# Recognizing a helical surface of 5-formyltetrahydrofolate cyclo-ligase

A surface that mixes hydrocarbon with charge poses two problems at once: a partner must exclude water from the nonpolar groups while leaving the polar ones solvated or suitably paired. The site considered here, on 5-formyltetrahydrofolate cyclo-ligase from a Candidatus Manganitrophaceae bacterium, was such a surface. Its helices placed methionine, leucine and phenylalanine among glutamine, histidine and basic side chains.

Target sequence: MPHEAEKKSIRKKLQLERRGIGATERHRKSQAIMAFLLQLDPFRKARTIQLYLSYATEVETSPIFHFARRKNKQIAVPILDRAHCALQFSELNTLSPHMLEKSPLGISQPRLEFQKKIDPKTIDLWIIPGLAFDPQGNRLGYGKGYYDRALQNIQQPVLGLAFEIQIIPHLPVETRDVPVDYIITEKRTIVCKGGRTT

Starting minibinder, 81 residues: MKIVVKYPGLSKDQSRSELKEIVKEIVVKIYKSLGFDLNDSRLKELADALFIVEDDGVYVFFGRHFYFFSFETGEVTIFPI

In silico complex, binder last:
């Protein structure tokens, strides 16, 4: 109950602030994020990555898609399983419009006839969105829990992409929330896995 | 959409600084040949553009396009972002 109201307030605030980033600034910041990503060892070593297809005001991911494909990385993109309110994942080799459709949430995904399902356990690195993150790796999504459910049994690295304005000092957490291991903003890479050594 | 342009003198043996200067000049030529104006604002954008040198070529993200300059083929491929 206390966390629910606080989470809702944070989501509303950050959605508004992210909308305030104009398209040119979003593009410039997304390029800076990509520059940090290309230096990240988990990304360089991954053979199969999961990559969200950016929507609206999110960090833009199509440049990452193109680079990864040129490096022969297999890319798994989310698809909405409407029947179970869950994410599945499909291989995608190109962003050509004829391969894509809009999900019920308005996010691009592979058309049904081109879907090639990927076992989530084969994904070497997960690159996911969010509305807010904290430096401990806590993530606040859009409120449906799709990635939290998809990641419950995943031990491979999870990376959040965000603009720096989406980094807040402390997020409320619940036991079902799955933290990220890394956060990349236009300003920095945050290594979230904590402990006496990392 | 793929646009193929050939260019001279690009090699993985060149320094990153040399590659950036050569690629920048080629991007300017391509951008102008596509009918776009390269005013001071666009020149500043190009100076700040992401230039990535890899073993297979040079990657440039400018003007909402992705440019890949292949060391193997001597061609640049252009994709919208």
């Amino acid at each position: 109950m206390p966390h629910e109201a606080e989470k809702k307030s944070i989501r509303k605030k950050l959605q508004l602030e992210r909308r305030g980033i104009g398209a040119t600034e979003r593009h410039r910041k997304s390029q800076a994020i990509m520059a940090f990503l290309l230096q990240l060892d988990p990304f360089r070593k991954a053979r199969t990555i999961q990559l969200y297809l950016s929507y609206a005001t999110e960090v833009e991911t199509s440049p990452i898609f193109h680079f990864a494909r040129r490096k022969n990385k297999q890319i798994a993109v989310p698809i909405l399983d409407r029947a179970h309110c869950a994410l599945q994942f499909s291989e995608l080799n190109t962003l050509s419009p004829h391969m894509l459709e809009k999900s019920p949430l308005g996010i691009s995904q592979p058309r049904l006839e081109f879907q090639k399902k990927i076992d989530p356990k084969t994904i070497d690195l997960w690159i996911i969105p969010g509305l807010a993150f904290d430096p401990q790796g806590n993530r606040l999504g859009y409120g449906k829990g799709y990635y939290d459910r998809a990641l419950q049994n995943i031990q491979q690295p999870v990376l959040g992409l965000a603009f720096e304005i989406q980094i807040i000092p402390h997020l409320p957490v619940e036991t079902r929330d799955v933290p990220v291991d890394y956060i990349i903003t236009e300003k920095r890479t945050i290594v979230c896995k904590g402990g006496r050594t990392t | 959409m793929k646009i193929v342009v050939k260019y001279p003198g690009l090699s993985k043996d060149q320094s990153r600084s040399e590659l950036k200067e050569i690629v920048k000049e080629i991007v300017v030529k391509i951008y102008k040949s596509l009918g776009f104006d390269l005013n001071d604002s666009r020149l500043k954008e190009l100076a700040d553009a992401l230039f990535i040198v890899e073993d297979d070529g040079v990657y440039v993200f400018f003007g909402r396009h992705f440019y890949f300059f292949s060391f193997e083929t001597g061609e640049v491929t252009i994709f919208p972002i």

All structures and binding effects described here were inferred by computation, not observed in experiments.

The binder met the site with its strands and loops. Its Leu50, Ile52 and Phe61 together covered target Gln31, Met34, Leu38 and Pro63, while its Tyr59, Phe66, Phe68 and Phe79 gathered around target His66, Phe67 and Arg70. Binder Glu54 and Asp56 formed salt bridges with target Lys71. Each design was built from, and compared with, the best one so far, called the reference.

## R64K

R64K left predicted binding about the same and was not kept. In a binder loop, Arg64 had only grazed target Ala23 and His27, and lysine found no lasting partner. The change preserved the charge and apparently had little to disturb.

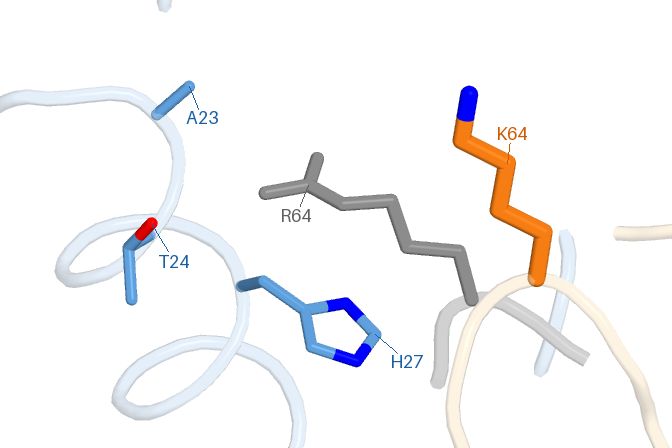
R64K beside target Ala23, Thr24 and His27, with the old side chain gray, the new one orange and target residues blue. Dashes in these pictures mark polar contacts in a single prediction; the text goes by what most predictions agree on, which may be fewer bonds.

## R64S/F68Y

By the score, R64S/F68Y was level with the reference, which stayed in place. Binder Ser64 made no stable contact, and Tyr68, on the fourth strand, lay against target Arg70 as phenylalanine had. Either ring offers a flat face to an arginine.

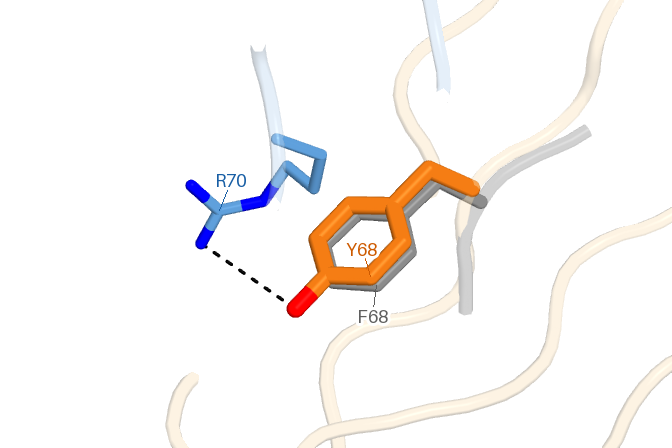
F68Y with target Arg70.

## L50S

L50S was predicted to weaken binding. The binder's loop leucine had covered target Gln31 and Met34, whereas serine scarcely reached Gln31 and Ala35. Packing was both gained and lost elsewhere, but the likeliest cost was the removal of hydrocarbon beside the methionine.

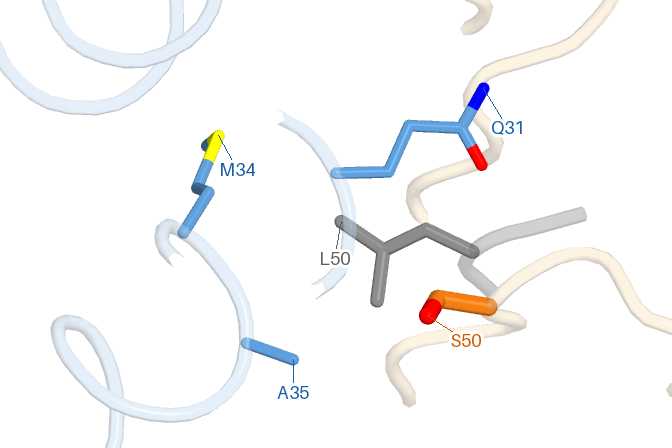
L50S near target Gln31, Met34 and Ala35.

## F66L

The F66L design was about as likely to bind as the reference, by the model, and was set aside. On the fourth strand, leucine retained the ring's contact with target His66 but not with Arg70. Binder Pro80 and Ile81 gained contacts with His66, while Leu50 and Phe61 lost interactions with target Gln31, suggesting an even trade.

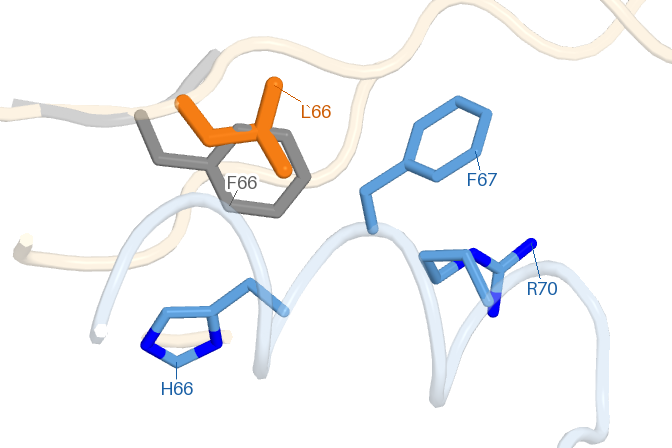
F66L beside target His66, Phe67 and Arg70.

## F68D

F68D made no clear difference by the score and was not adopted. Aspartate remained against target Arg70, as the ring had been, and added a salt bridge. Binder Asp56 and Ser70 also engaged that arginine. Losses elsewhere, including binder Leu50's contact with target Met34, may have offset these gains.

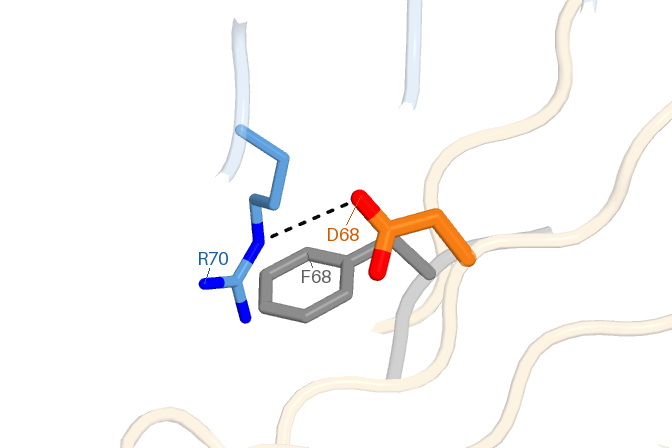
F68D with target Arg70.

## I52L/F62Y

The I52L/F62Y design was inferior by the score. On the binder's second strand, Leu52 still met target Leu38, and on the third, Tyr62 brushed target Gln31 where phenylalanine had made no regular contact. Binder Leu50 lost its packing against Gln31. These small shifts did not clearly explain the result or implicate either change.

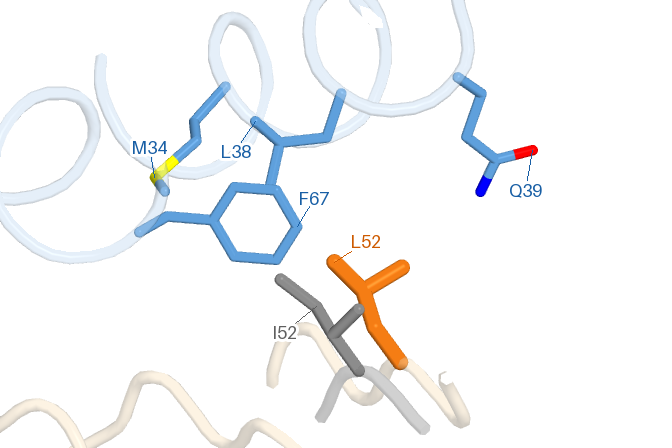
I52L among target Met34, Leu38, Gln39 and Phe67.

## Y59H/F66I

With Y59H/F66I, the binder was far less likely to bind, by the model, and could not be placed reliably. Its Tyr59, on the third strand, had rested against target Phe67 and Arg70, and its Phe66 against His66 and Arg70. Since position 66 had tolerated leucine, the smaller, more polar His59 was a plausible cause, although β-branched isoleucine need not behave like leucine.

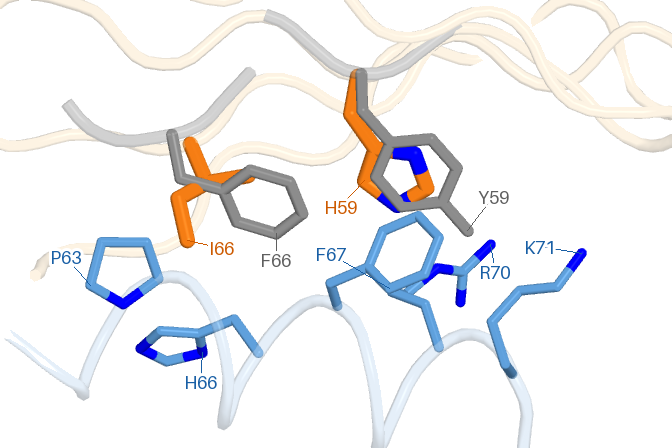
Y59H/F66I near target His66, Phe67 and Arg70.

## F61K/F66L

F61K/F66L was predicted to weaken binding greatly, leaving no well-defined complex. Binder Phe61, on the third strand, had contacted target Met34 and Pro63 and hydrogen-bonded to Gln31 through its backbone. Because F66L alone had been neutral, the probable fault was lysine's charge in a largely nonpolar setting.

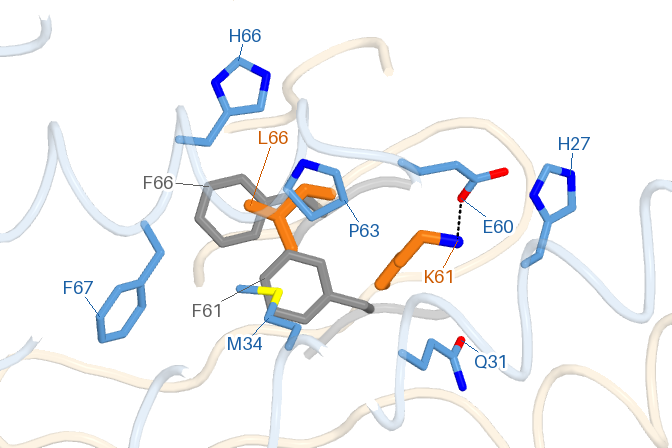
F61K/F66L with target Gln31, Met34, Pro63 and His66.

## D56E/H65K/F66L

D56E/H65K/F66L proved inferior to the reference by the score. Binder Glu56 preserved the loop's salt bridge to target Lys71, position 65 remained unengaged, and Leu66 again met target His66 without Arg70. The binder's C-terminus gained contacts with His66, but its Glu54 lost packing against Lys71. No single cause was evident.

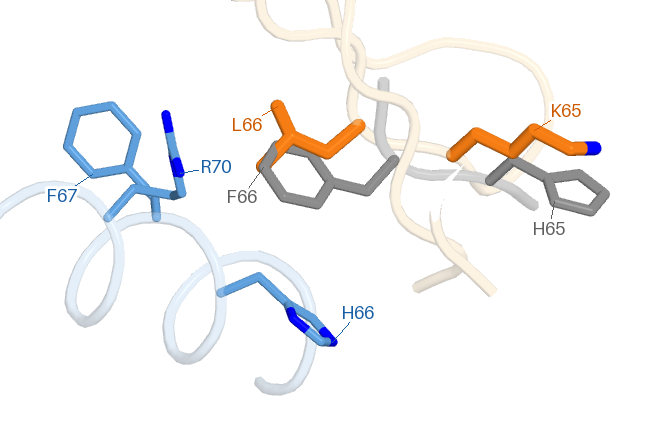
H65K/F66L beside target His66, Phe67 and Arg70.

## E54K/D55E/Y59A

By the model, E54K/D55E/Y59A made binding much less likely, and no dependable arrangement emerged. Binder Glu54, on the second strand, had lain against target Phe67 and paired with Lys71, which Asp55 only skimmed. Lysine at 54 would bring like charges together, and alanine at 59 would remove a contacting ring. Either could have been damaging.

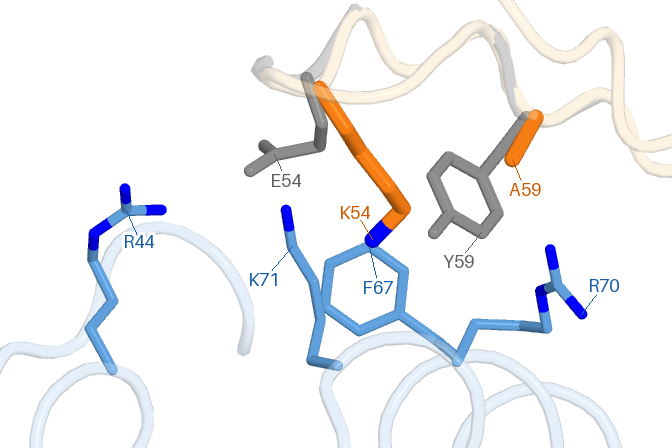
E54K/Y59A superposed on the reference complex, with target Arg44, Phe67, Arg70 and Lys71.

## L50M/E54F/F62L

The L50M/E54F/F62L design was far inferior by the score, and its position on the target was uncertain. Phenylalanine could not reproduce binder Glu54's salt bridge to target Lys71. However, the changes also replaced Leu50, a partner of target Met34, and Phe62, which lacked stable target contacts but might have supported the fold.

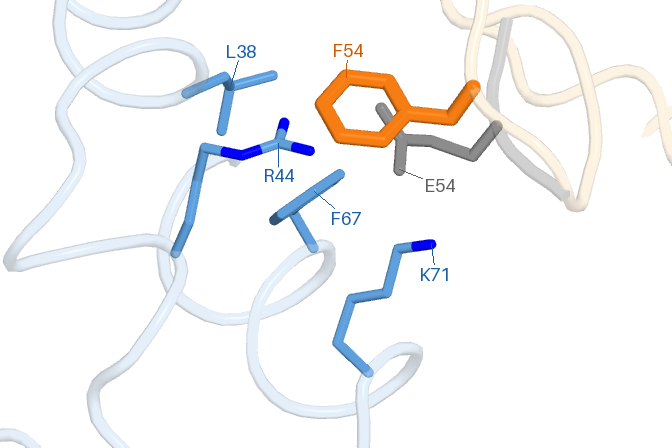
E54F among target Leu38, Arg44, Phe67 and Lys71.

## L50M/F66R

A large weakening of binding was predicted for L50M/F66R, with no trustworthy geometry. Arginine introduced positive charge where binder Phe66 had touched target Arg70, so repulsion was plausible. Flexible methionine might also have fitted target Gln31 and Met34 less well than leucine.

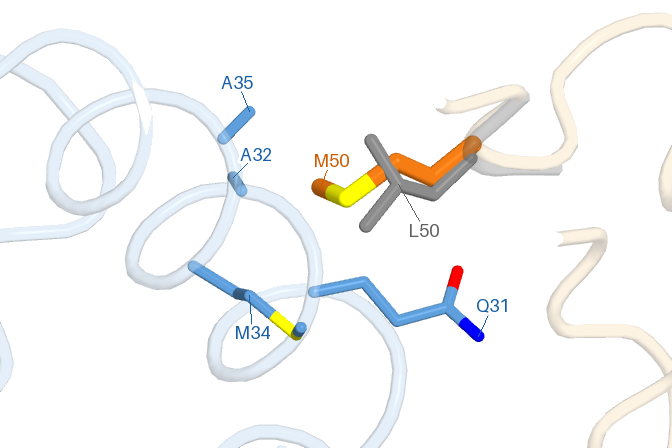
L50M superposed on the reference complex, with target Gln31, Ala32, Met34 and Ala35.

## A49S/I52V/F79Y

A49S/I52V/F79Y was superior by the score and replaced the starting design as the reference. On the binder's fifth strand, Tyr79 kept the contact with target His66 and also reached Arg70, to which its hydroxyl could offer a polar partner. Binder Val52 still met target Leu38, and Ser49, like alanine, only grazed Gln31, while the Leu50 backbone gained a hydrogen bond to that glutamine. The benefit could not be assigned to one change.

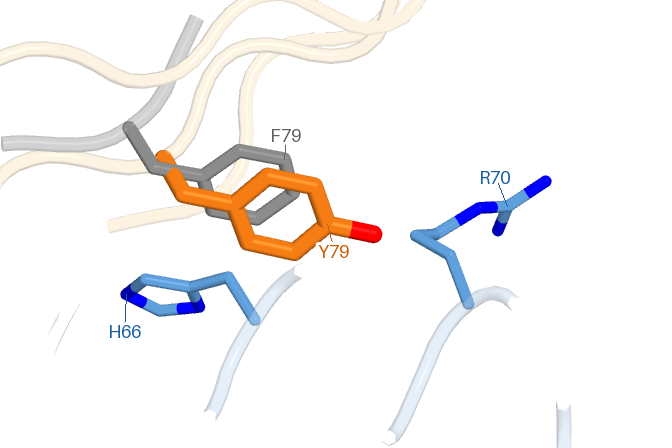
F79Y with target His66 and Arg70.

## F66L

In this background, F66L was predicted to strengthen binding and was carried forward. Leucine again kept target His66 and gave up Arg70. Binder Ile81 reached target His27, while Leu50 lost its backbone hydrogen bond. Perhaps Tyr79's contact with Arg70 had made the Phe66 ring dispensable, allowing a formerly neutral change to help.

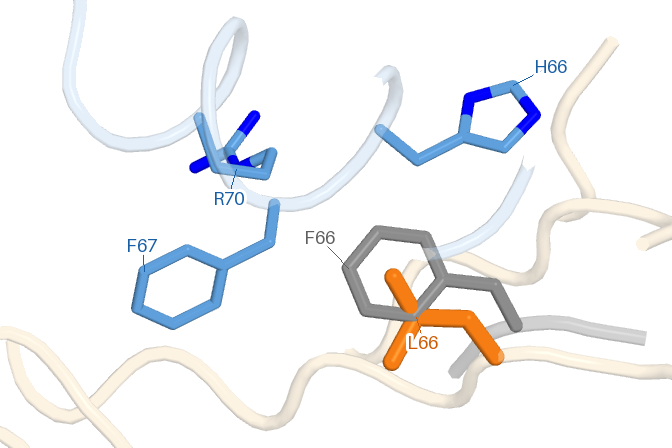
F66L near target His66, Phe67 and Arg70.

## D48K/F61V

The D48K/F61V design was more likely to bind, by the model, and became the reference. Binder Val61 packed against target Gln31, giving up phenylalanine's contacts with Met34 and Pro63 and its backbone hydrogen bond. Binder Leu50 now both touched Gln31 and hydrogen-bonded to it, so the smaller, still nonpolar valine may have let the loop settle. Position 48, in the binder's second helix, had no persistent target contact before or after, though its charge reversal could have contributed.

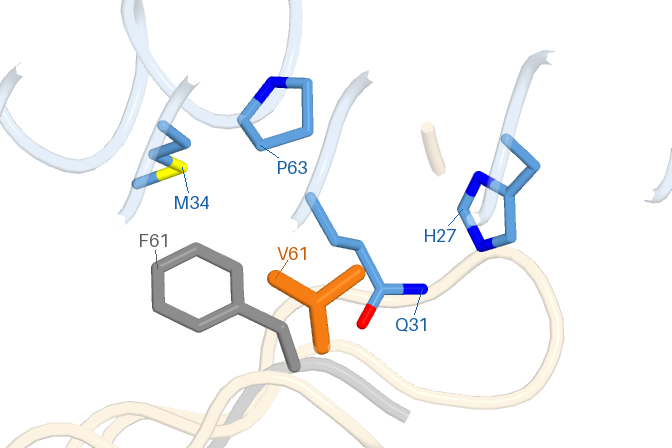
F61V among target His27, Gln31, Met34 and Pro63.

## E54A/D56G/Y59E

E54A/D56G/Y59E sharply weakened predicted binding, and the complex became ill-defined. In the reference, binder Glu54 paired with target Arg44 and Lys71, Asp56 with Lys71, and Tyr59 covered Phe67 and Arg70. A new carboxylate at 59 apparently could not compensate for losing both acids and the ring.

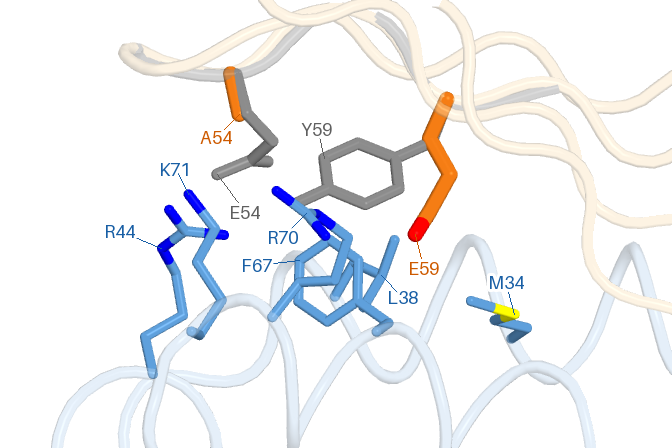
E54A/Y59E superposed on the reference complex, with target Arg44, Phe67, Arg70 and Lys71.

## D55E/R64H/I81Y

D55E/R64H/I81Y was comparable to the reference by the score and was not retained. The binder's terminal Tyr81 added target His27 and Glu60 to isoleucine's contacts with Ser62 and Pro63. However, binder Asp55 and Arg64 had by now acquired salt bridges to target Lys71 and Glu60, respectively. Both were lost, as was a hydrogen bond to His27, possibly cancelling the broader packing.

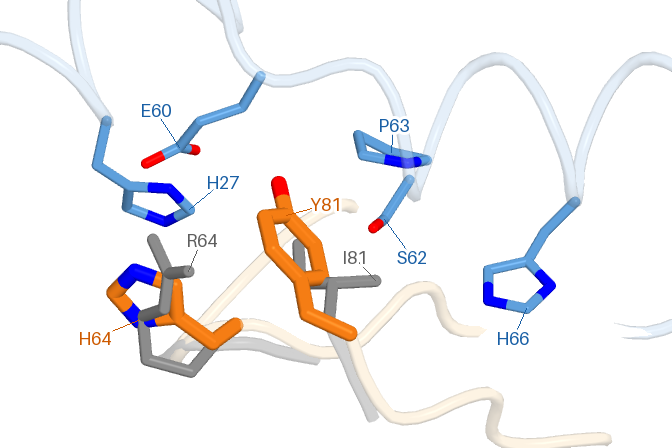
R64H/I81Y beside target His27, Glu60, Ser62 and Pro63.

## E54V

E54V alone made the design far less likely to bind, by the model, with no reliable placement. Valine could not pair with target Arg44 or Lys71, and might not reach Phe67 as glutamate had. This isolated the importance of binder Glu54, consistent with the large losses in designs carrying lysine, phenylalanine or alanine there.

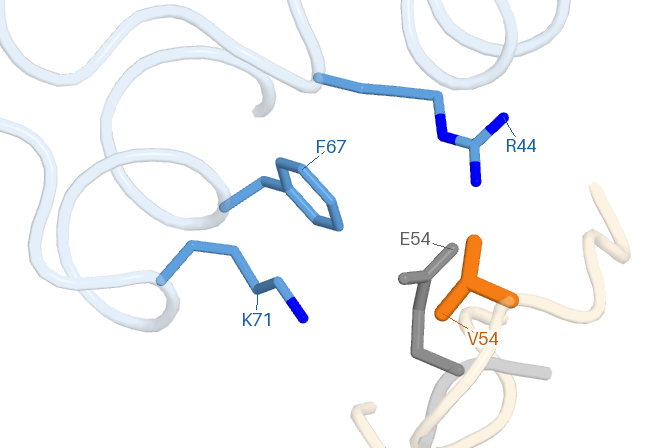
E54V with target Arg44, Phe67 and Lys71.

## The resulting interface

The best design was D48K/A49S/I52V/F61V/F66L/F79Y. It was far superior to the start by the score, and its interface was predicted with confidence.

Final sequence: MKIVVKYPGLSKDQSRSELKEIVKEIVVKIYKSLGFDLNDSRLKELAKSLFVVEDDGVYVVFGRHLYFFSFETGEVTIYPI

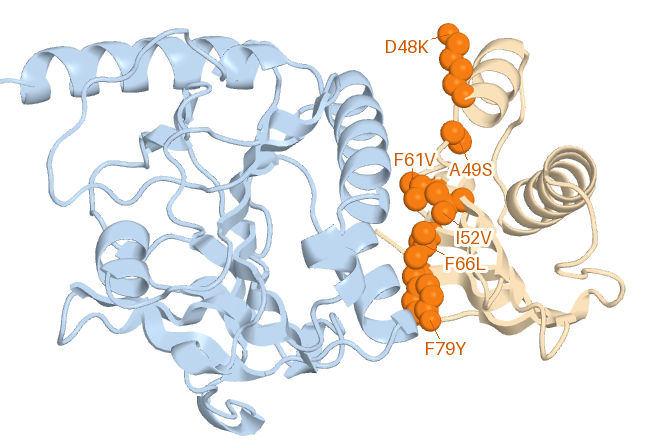
The final complex, with the target pale blue, the binder pale orange and side chains that differ from the start as orange spheres.

The predictions most clearly favored glutamate at binder position 54, paired with target Arg44 and Lys71 and accompanied by binder Asp55 and Asp56. They also favored leucine at 50 against target Gln31, Met34 and Ala35. Tyr59 appeared worth preserving over target Phe67 and Arg70, although it was never changed alone. Compact nonpolar residues at 52 and 61 and tyrosine at 79 were supported only in combinations, and leucine at 66 only after A49S/I52V/F79Y. Positions 64 and 68 tolerated the replacements tried.

The predictions argued against removing the acid at 54 or shrinking Leu50 to serine and, less directly, against losing Tyr59 or placing positive charge at 61 or 66. Overall, they favored a binder that offered acids to the target's basic residues, aromatic rings around its Arg70, and aliphatic side chains along the helix bearing its Met34 and Leu38.